Researcher: The target is a CXXC motif containing zinc binding protein from Mesangiospermae, or possibly one domain of it: MVNFLLMITAELENLTNLQPQGGCDDPNFTYYFKLKCGNCGEVTQKETCVSLNETVPLPKGKGTTNLVQKCKFCGREGIVLMIPGRGRPLTLKTSESEKYAPLMVFDCRGIEPVDFAFGDGWKVESTKGTKFDCFDLSGGEYADYDENGGFPITVSNLRATFVVVK

The starting design is a 76-residue minibinder: NLPYAREYESNKAFFDSLVENGNLKKSILQKLAVSQALLIFRFVRDHEETGFNADEQALHDQMVDLLKAILKEIRQ

This is the structural model for those sequences.
Amino acid sequence: MVNFLLMITAELENLTNLQPQGGCDDPNFTYYFKLKCGNCGEVTQKETCVSLNETVPLPKGKGTTNLVQKCKFCGREGIVLMIPGRGRPLTLKTSESEKYAPLMVFDCRGIEPVDFAFGDGWKVESTKGTKFDCFDLSGGEYADYDENGGFPITVSNLRATFVVVK
Amino acid sequence: NLPYAREYESNKAFFDSLVENGNLKKSILQKLAVSQALLIFRFVRDHEETGFNADEQALHDQMVDLLKAILKEIRQ
Repeated sequence: MVNFLLMITAELENLTNLQPQGGCDDPNFTYYFKLKCGNCGEVTQKETCVSLNETVPLPKGKGTTNLVQKCKFCGREGIVLMIPGRGRPLTLKTSESEKYAPLMVFDCRGIEPVDFAFGDGWKVESTKGTKFDCFDLSGGEYADYDENGGFPITVSNLRATFVVVK
Repeated sequence: NLPYAREYESNKAFFDSLVENGNLKKSILQKLAVSQALLIFRFVRDHEETGFNADEQALHDQMVDLLKAILKEIRQ
């Protein structure tokens, strides 16, 4: 069992508090990543998606988890459980410092997450407090104009990493 | 100044070409919108201490108008 913290950063112009639409514990927000087998090291070609709301039965015993998947090359069973509560919005200050913000913890057995991909369902606010909701980052960037502030806003240069944590 | 005006004119020409030819792919328009937004940001930042003279204000207004036009096409 290994806990992986997903951490993200981006270049924010005239924006702060980049986060999932419903906050960092948004039950409907979908995380996209590939799976690396803990036994044979094979990485899936397609991205797997998980969300807090999507649960499946554990293979053994009672209870649920968010993903159960066997490695198609070696048959190793992988389990991913999402652990909410450690995410924080990406602030302008963190972005300007080129630091990462934590988003979600994945408790993994038999597999590890790699290659996070940014999808849809994001929100952000301008430095004047104007809200920009439900936008898509799958193209790697987003631009809009804040009429209240009289300036453009951008999200660009998206980066993510998984860090082993306790 | 001249580098900003040149980059604006390049972005405008490209946008006008996309509209005329009907090549309004969202992915292309999003990239152009980001390029234009960052141009405006750099222009404003570089004139933050001096402010804009009349020609610079006119260029800034044109830059904003182009960005809004691109965003309008994205939203359709």

How does it sit on the target?

Modeller: Its second and third helices lie against a site made mostly of strands. On helix 2, Val34 rests on the target's Glu141 and Ala143, Ala37 and Ile40 on Pro152, Leu38 on Thr154, and Phe41 on Glu13. On helix 3, Val64, Lys68 and Leu71 meet the target's Tyr145, Leu71 also touches Asp144, and Leu67 touches Pro152. Binder Lys68 and Arg75 form salt bridges with Glu147 and Asp144, respectively. All structures and binding outcomes here are computed, not measured.

Researcher: The first round is H60Y, in helix 3. How does it fare?

Modeller: It is far inferior to the start by the score. Binder His60 has no stable contact with the target, and with tyrosine the binder cannot be placed reliably, so the contacts don't explain the drop.

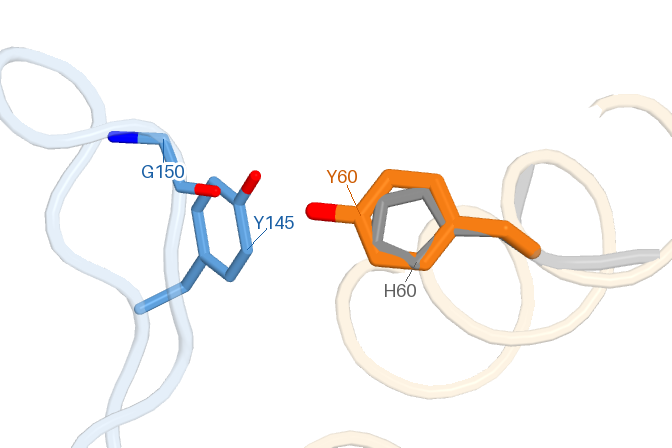
H60Y laid onto the starting pose, with the old side chain gray, the new one orange, and target Tyr145 and Gly150 blue. Here and below, any dashes link polar atoms that lie close in one sampled model; the text counts only contacts that most of the models share.

Researcher: What about F41W, in helix 2?

Modeller: It is about level with the start, which we keep. Tryptophan lies against target Glu13 as phenylalanine does, and its ring NH allows a hydrogen bond to that residue, but this brings no evident benefit.

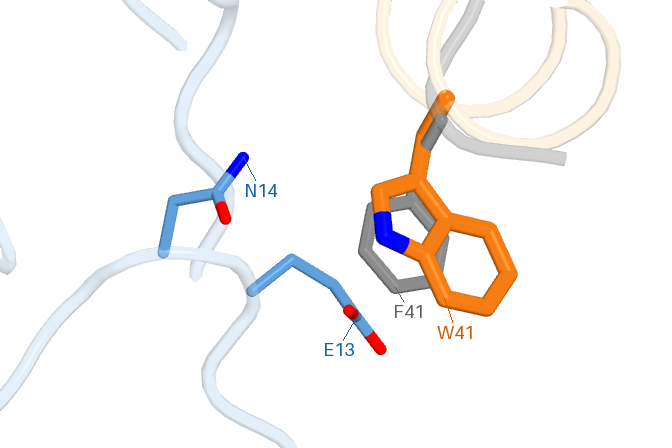
F41W beside target Glu13 and Asn14.

Researcher: And A37Y, one turn back along that helix?

Modeller: That variant is expected to be a far weaker binder and is dropped. Binder Ala37 sits against target Pro152, whereas the tyrosine version has no dependable pose. A spot that suits a methyl group probably lacks room for a ring.

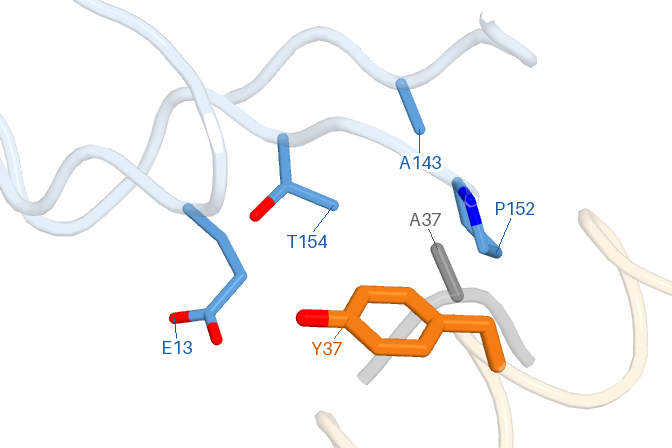
A37Y with target Glu13, Ala143, Pro152 and Thr154.

Researcher: What does K31S do, earlier in helix 2?

Modeller: It is expected to enhance affinity, giving the best design so far. Lysine and serine both only graze target Glu141, but binder Gln30 now settles against target Tyr142. The shorter side chain may let this end of the helix seat more closely.

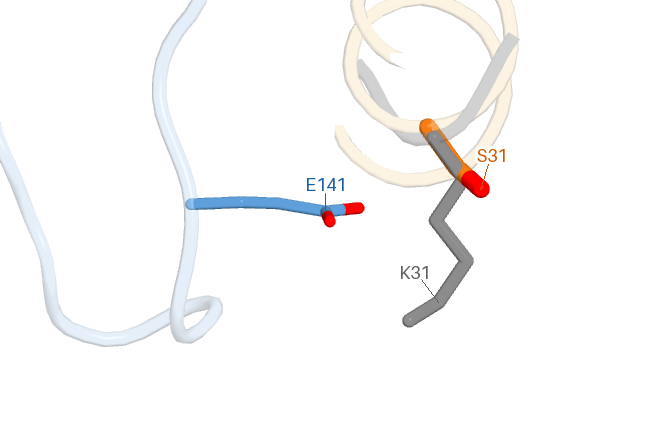
K31S near target Glu141.

Researcher: With Ser31 in place, how does L38K compare?

Modeller: It is superior by the score and is carried forward too. Leucine's packing against target Thr154 gives way to a salt bridge with Glu11 and a hydrogen bond to Ser156. Lysine's long, positively charged side chain seems a better match for this acidic, polar patch.

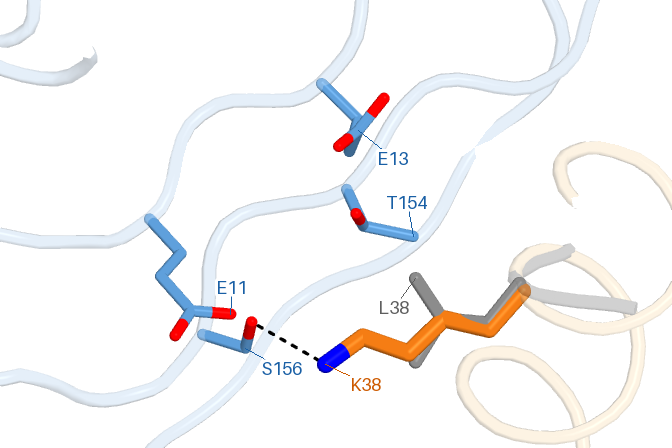
L38K among target Glu11, Glu13, Thr154 and Ser156.

Researcher: Over on helix 3, what happens with L71N?

Modeller: It is expected to reduce affinity sharply, so leucine stays. Binder Leu71 lies across target Asp144 and Tyr145, while the polar asparagine only skims Ala143 and Asp144. Helix 2 is affected as well: Gln30 and Val34 leave target Tyr142, and Ser31 loses a hydrogen bond to Glu141 that it makes in the best design so far. Leu71 may help position both helices.

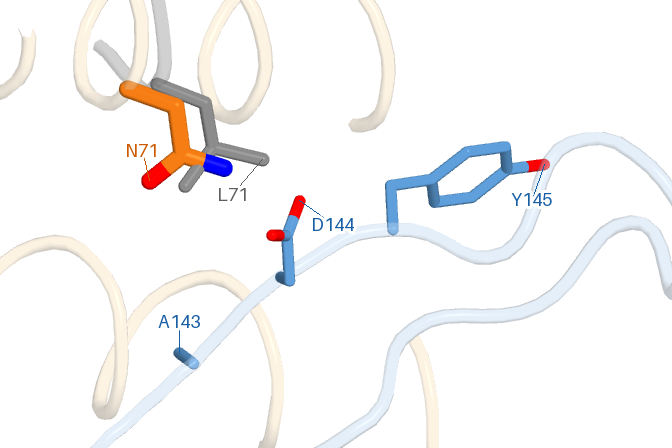
L71N facing target Ala143, Asp144 and Tyr145.

Researcher: And L67M, a turn away?

Modeller: Predicted affinity is about the same, and the edit is not kept. Binder Leu67 presses on target Pro152, whereas the flexible methionine lightly brushes Ala143, Asp144, Tyr145 and Pro152. The looser, wider contact may roughly make up for the lost packing.

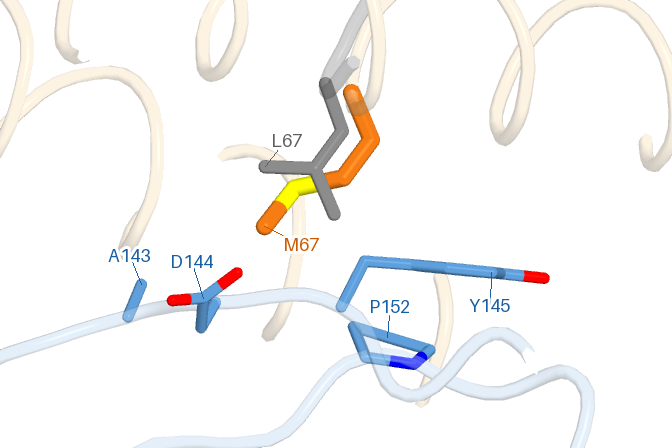
L67M with target Ala143, Asp144, Tyr145 and Pro152.

Researcher: How does the round with L71G turn out?

Modeller: It is inferior by the score and is set aside. With no side chain, glycine gives up leucine's packing on target Tyr145 and hardly reaches Asp144. Some contacts appear elsewhere, including binder Ala33 on target Ala143, but binder Ser31, Ala37 and Lys38 lose their respective links to Glu141, Pro152 and Glu11. Both replacements suggest that leucine's nonpolar bulk matters here.

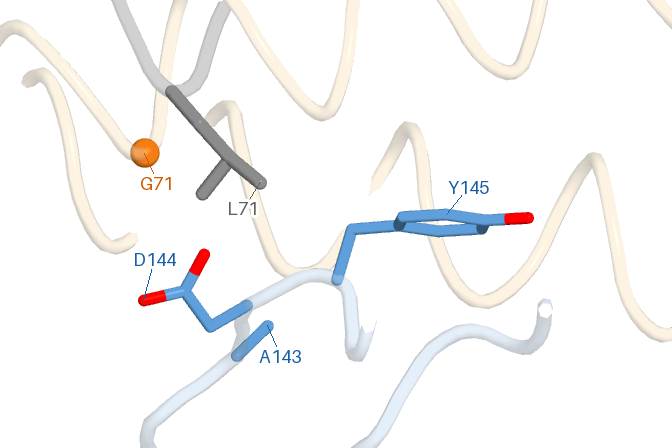
L71G opposite target Ala143, Asp144 and Tyr145.

Researcher: What about R75M, near the end of helix 3?

Modeller: By the score it is comparable to the best design so far, which stands. Arginine's salt bridge to target Asp144 goes, and methionine finds no lasting partner. Binder Lys38 gains a salt bridge with target Glu13, which might offset the loss.

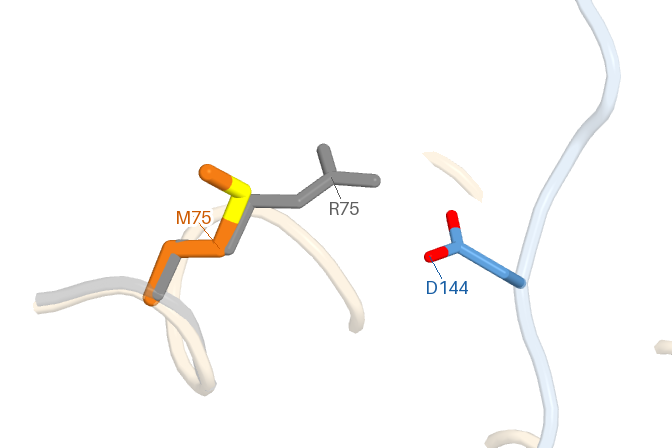
R75M near target Asp144.

Researcher: Back on helix 2, how does F41Y do?

Modeller: It is expected to bind about as well, and is not adopted. In the best design so far, Phe41 contacts target Glu13, Pro152, Ile153 and Thr154, while tyrosine lies against Glu13 and Asn14. Binder Lys38 gains a salt bridge to Glu13, but Gln30 comes off target Tyr142 and Ser31 loses its bond to Glu141. These changes appear to cancel.

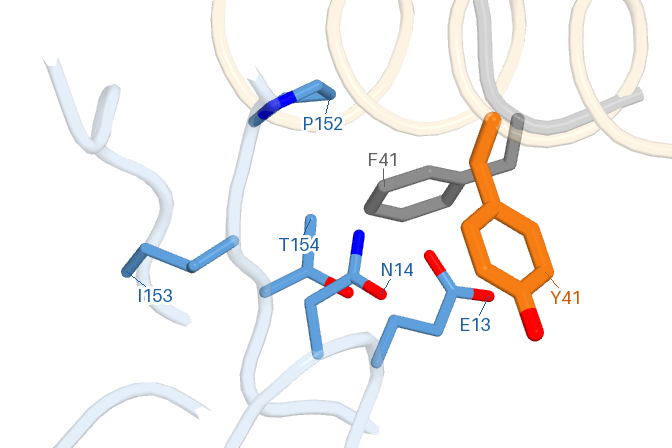
F41Y with target Glu13, Asn14, Pro152, Ile153 and Thr154.

Researcher: What does H60Y do now that Ser31 and Lys38 are present?

Modeller: It is roughly level by the score, so histidine remains. Binder His60 still has no regular partner, and tyrosine just brushes target Gly150. The same edit is very costly in the starting design, so its effect depends on the surrounding sequence, for reasons the contacts don't show.

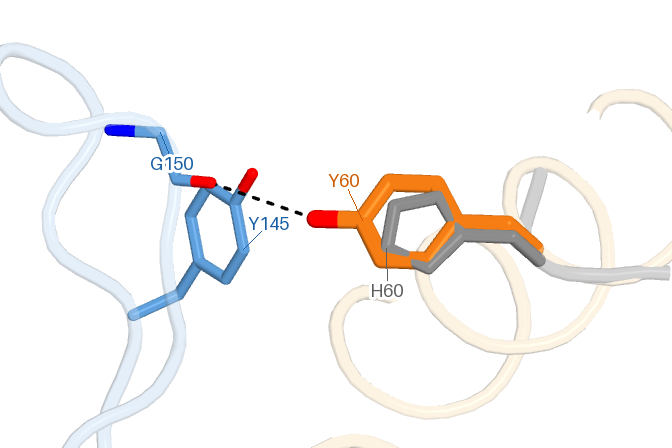
H60Y near target Tyr145 and Gly150.

Researcher: And S31H?

Modeller: Little change in affinity is expected, and serine is retained. Histidine keeps the hydrogen bond to target Glu141 and adds packing against it. Either polar side chain seems able to serve this loop residue.

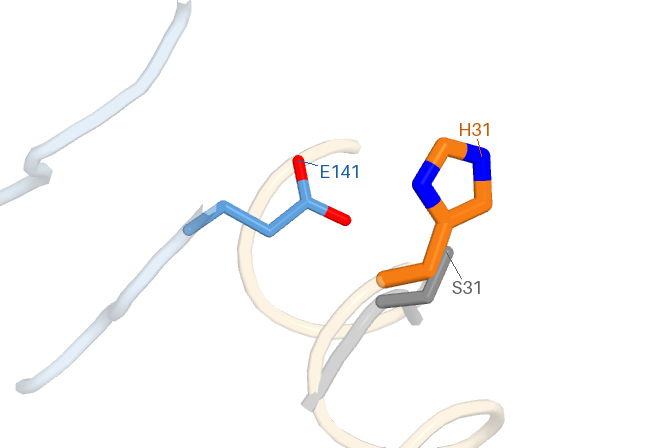
S31H beside target Glu141.

Researcher: What comes of F41I?

Modeller: This variant is expected to be a stronger binder and becomes the best design so far. Isoleucine keeps phenylalanine's contacts with target Glu13 and Pro152 but drops those with Ile153 and Thr154. Contacts alone don't explain the gain, though a compact, branched side chain may fit more comfortably than any of the aromatic rings.

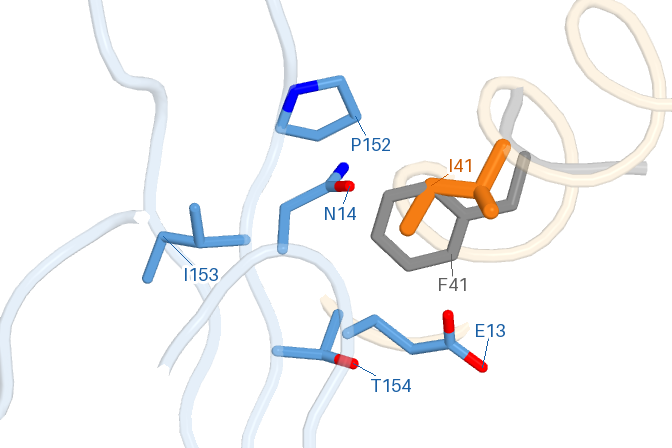
F41I with target Glu13, Asn14, Pro152, Ile153 and Thr154.

Researcher: Carrying Ile41 forward, how does V34S compare?

Modeller: It is about equal by the score, and valine stays. On helix 2, Val34 covers target Glu141, Tyr142 and Ala143, while serine keeps only Glu141 and hydrogen bonds to it. Binder Lys38 also trades its Glu11 salt bridge for packing on Thr154. The new polar bond may compensate for the smaller footprint.

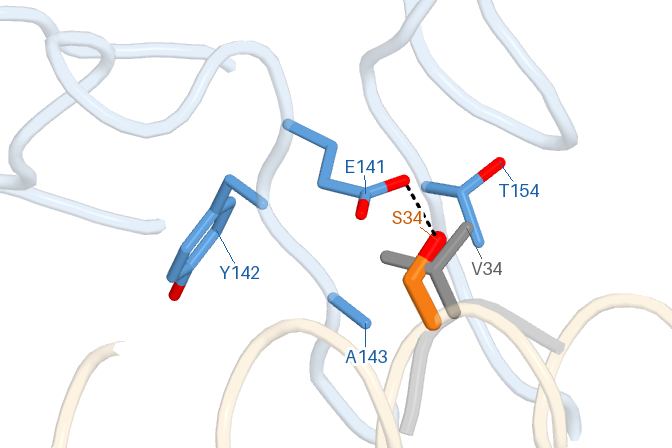
V34S with target Glu141, Tyr142, Ala143 and Thr154.

Researcher: And V64I, on helix 3?

Modeller: Predicted affinity hardly moves, so the edit is left out. Both side chains rest on target Tyr145, and isoleucine's extra carbon apparently adds little against that ring.

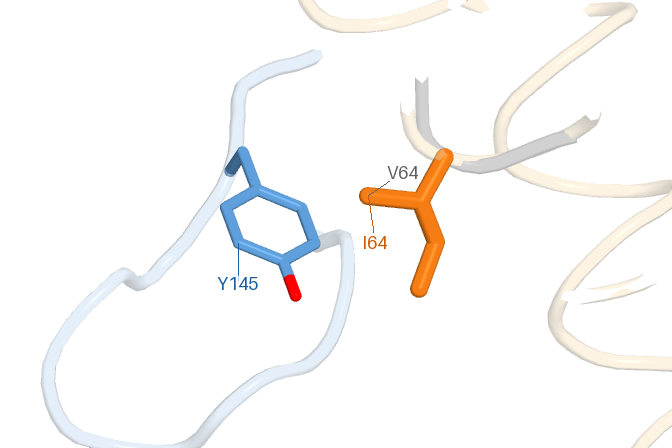
V64I beside target Tyr145.

Researcher: How about L67W?

Modeller: It is far inferior by the score and is discarded. Tryptophan keeps leucine's contact with target Pro152 and adds Asp144 and Tyr145, while binder Val34 gains Thr154. However, binder Val64 comes off Tyr145, and Lys68 loses its salt bridge to Glu147. Since methionine is tolerated, the likely trouble is a large, rigid ring displacing its neighbours.

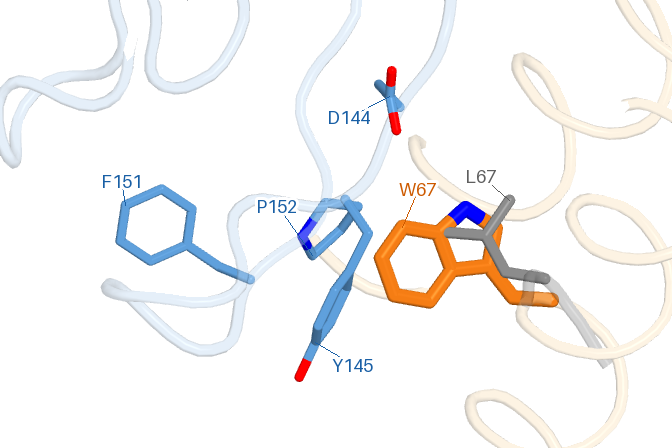
L67W among target Asp144, Tyr145, Phe151 and Pro152.

Researcher: Which design ranks highest overall?

Modeller: The one combining K31S, L38K and F41I, which is far superior to the start by the score and has a confidently predicted interface. Its sequence is: NLPYAREYESNKAFFDSLVENGNLKKSILQSLAVSQAKLIIRFVRDHEETGFNADEQALHDQMVDLLKAILKEIRQ

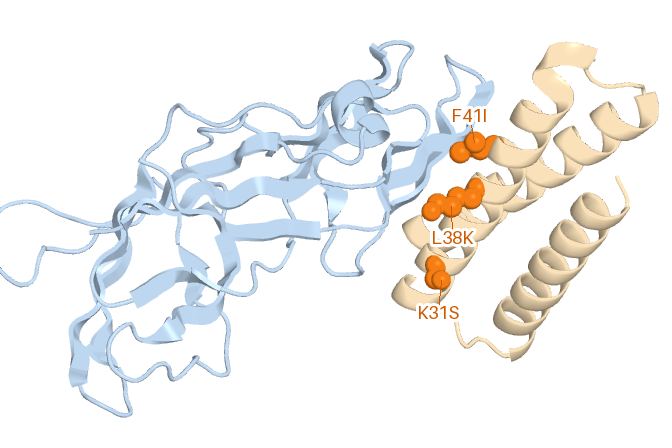
The whole final complex, with the target pale blue, the binder pale orange, and the side chains changed by K31S, L38K and F41I as orange spheres.

Researcher: So what does this target want from a binder?

Modeller: The predictions favor moderately sized nonpolar side chains over the target's Pro152 and Tyr145, flanked by positive charges facing its acidic residues. On binder helix 2, that means small Ala37 and aliphatic Ile40 and Ile41 around Pro152, with Lys38 reaching target Glu11 and Ser156. Near target Glu141, position 31 favors serine over lysine and accepts histidine, while 34 takes valine or serine.

On helix 3, they favor leucine at 71, leucine or methionine at 67, and valine or isoleucine at 64. Binder Lys68 pairs with target Glu147, though no edit tests it directly, and the salt bridge from Arg75 appears dispensable.

They argue against tyrosine at 37, tryptophan at 67, and asparagine or glycine at 71, and tyrosine at 60 is neutral at best. In these models, a side chain that fits without disturbing its neighbours seems to matter more than one that touches more of the target.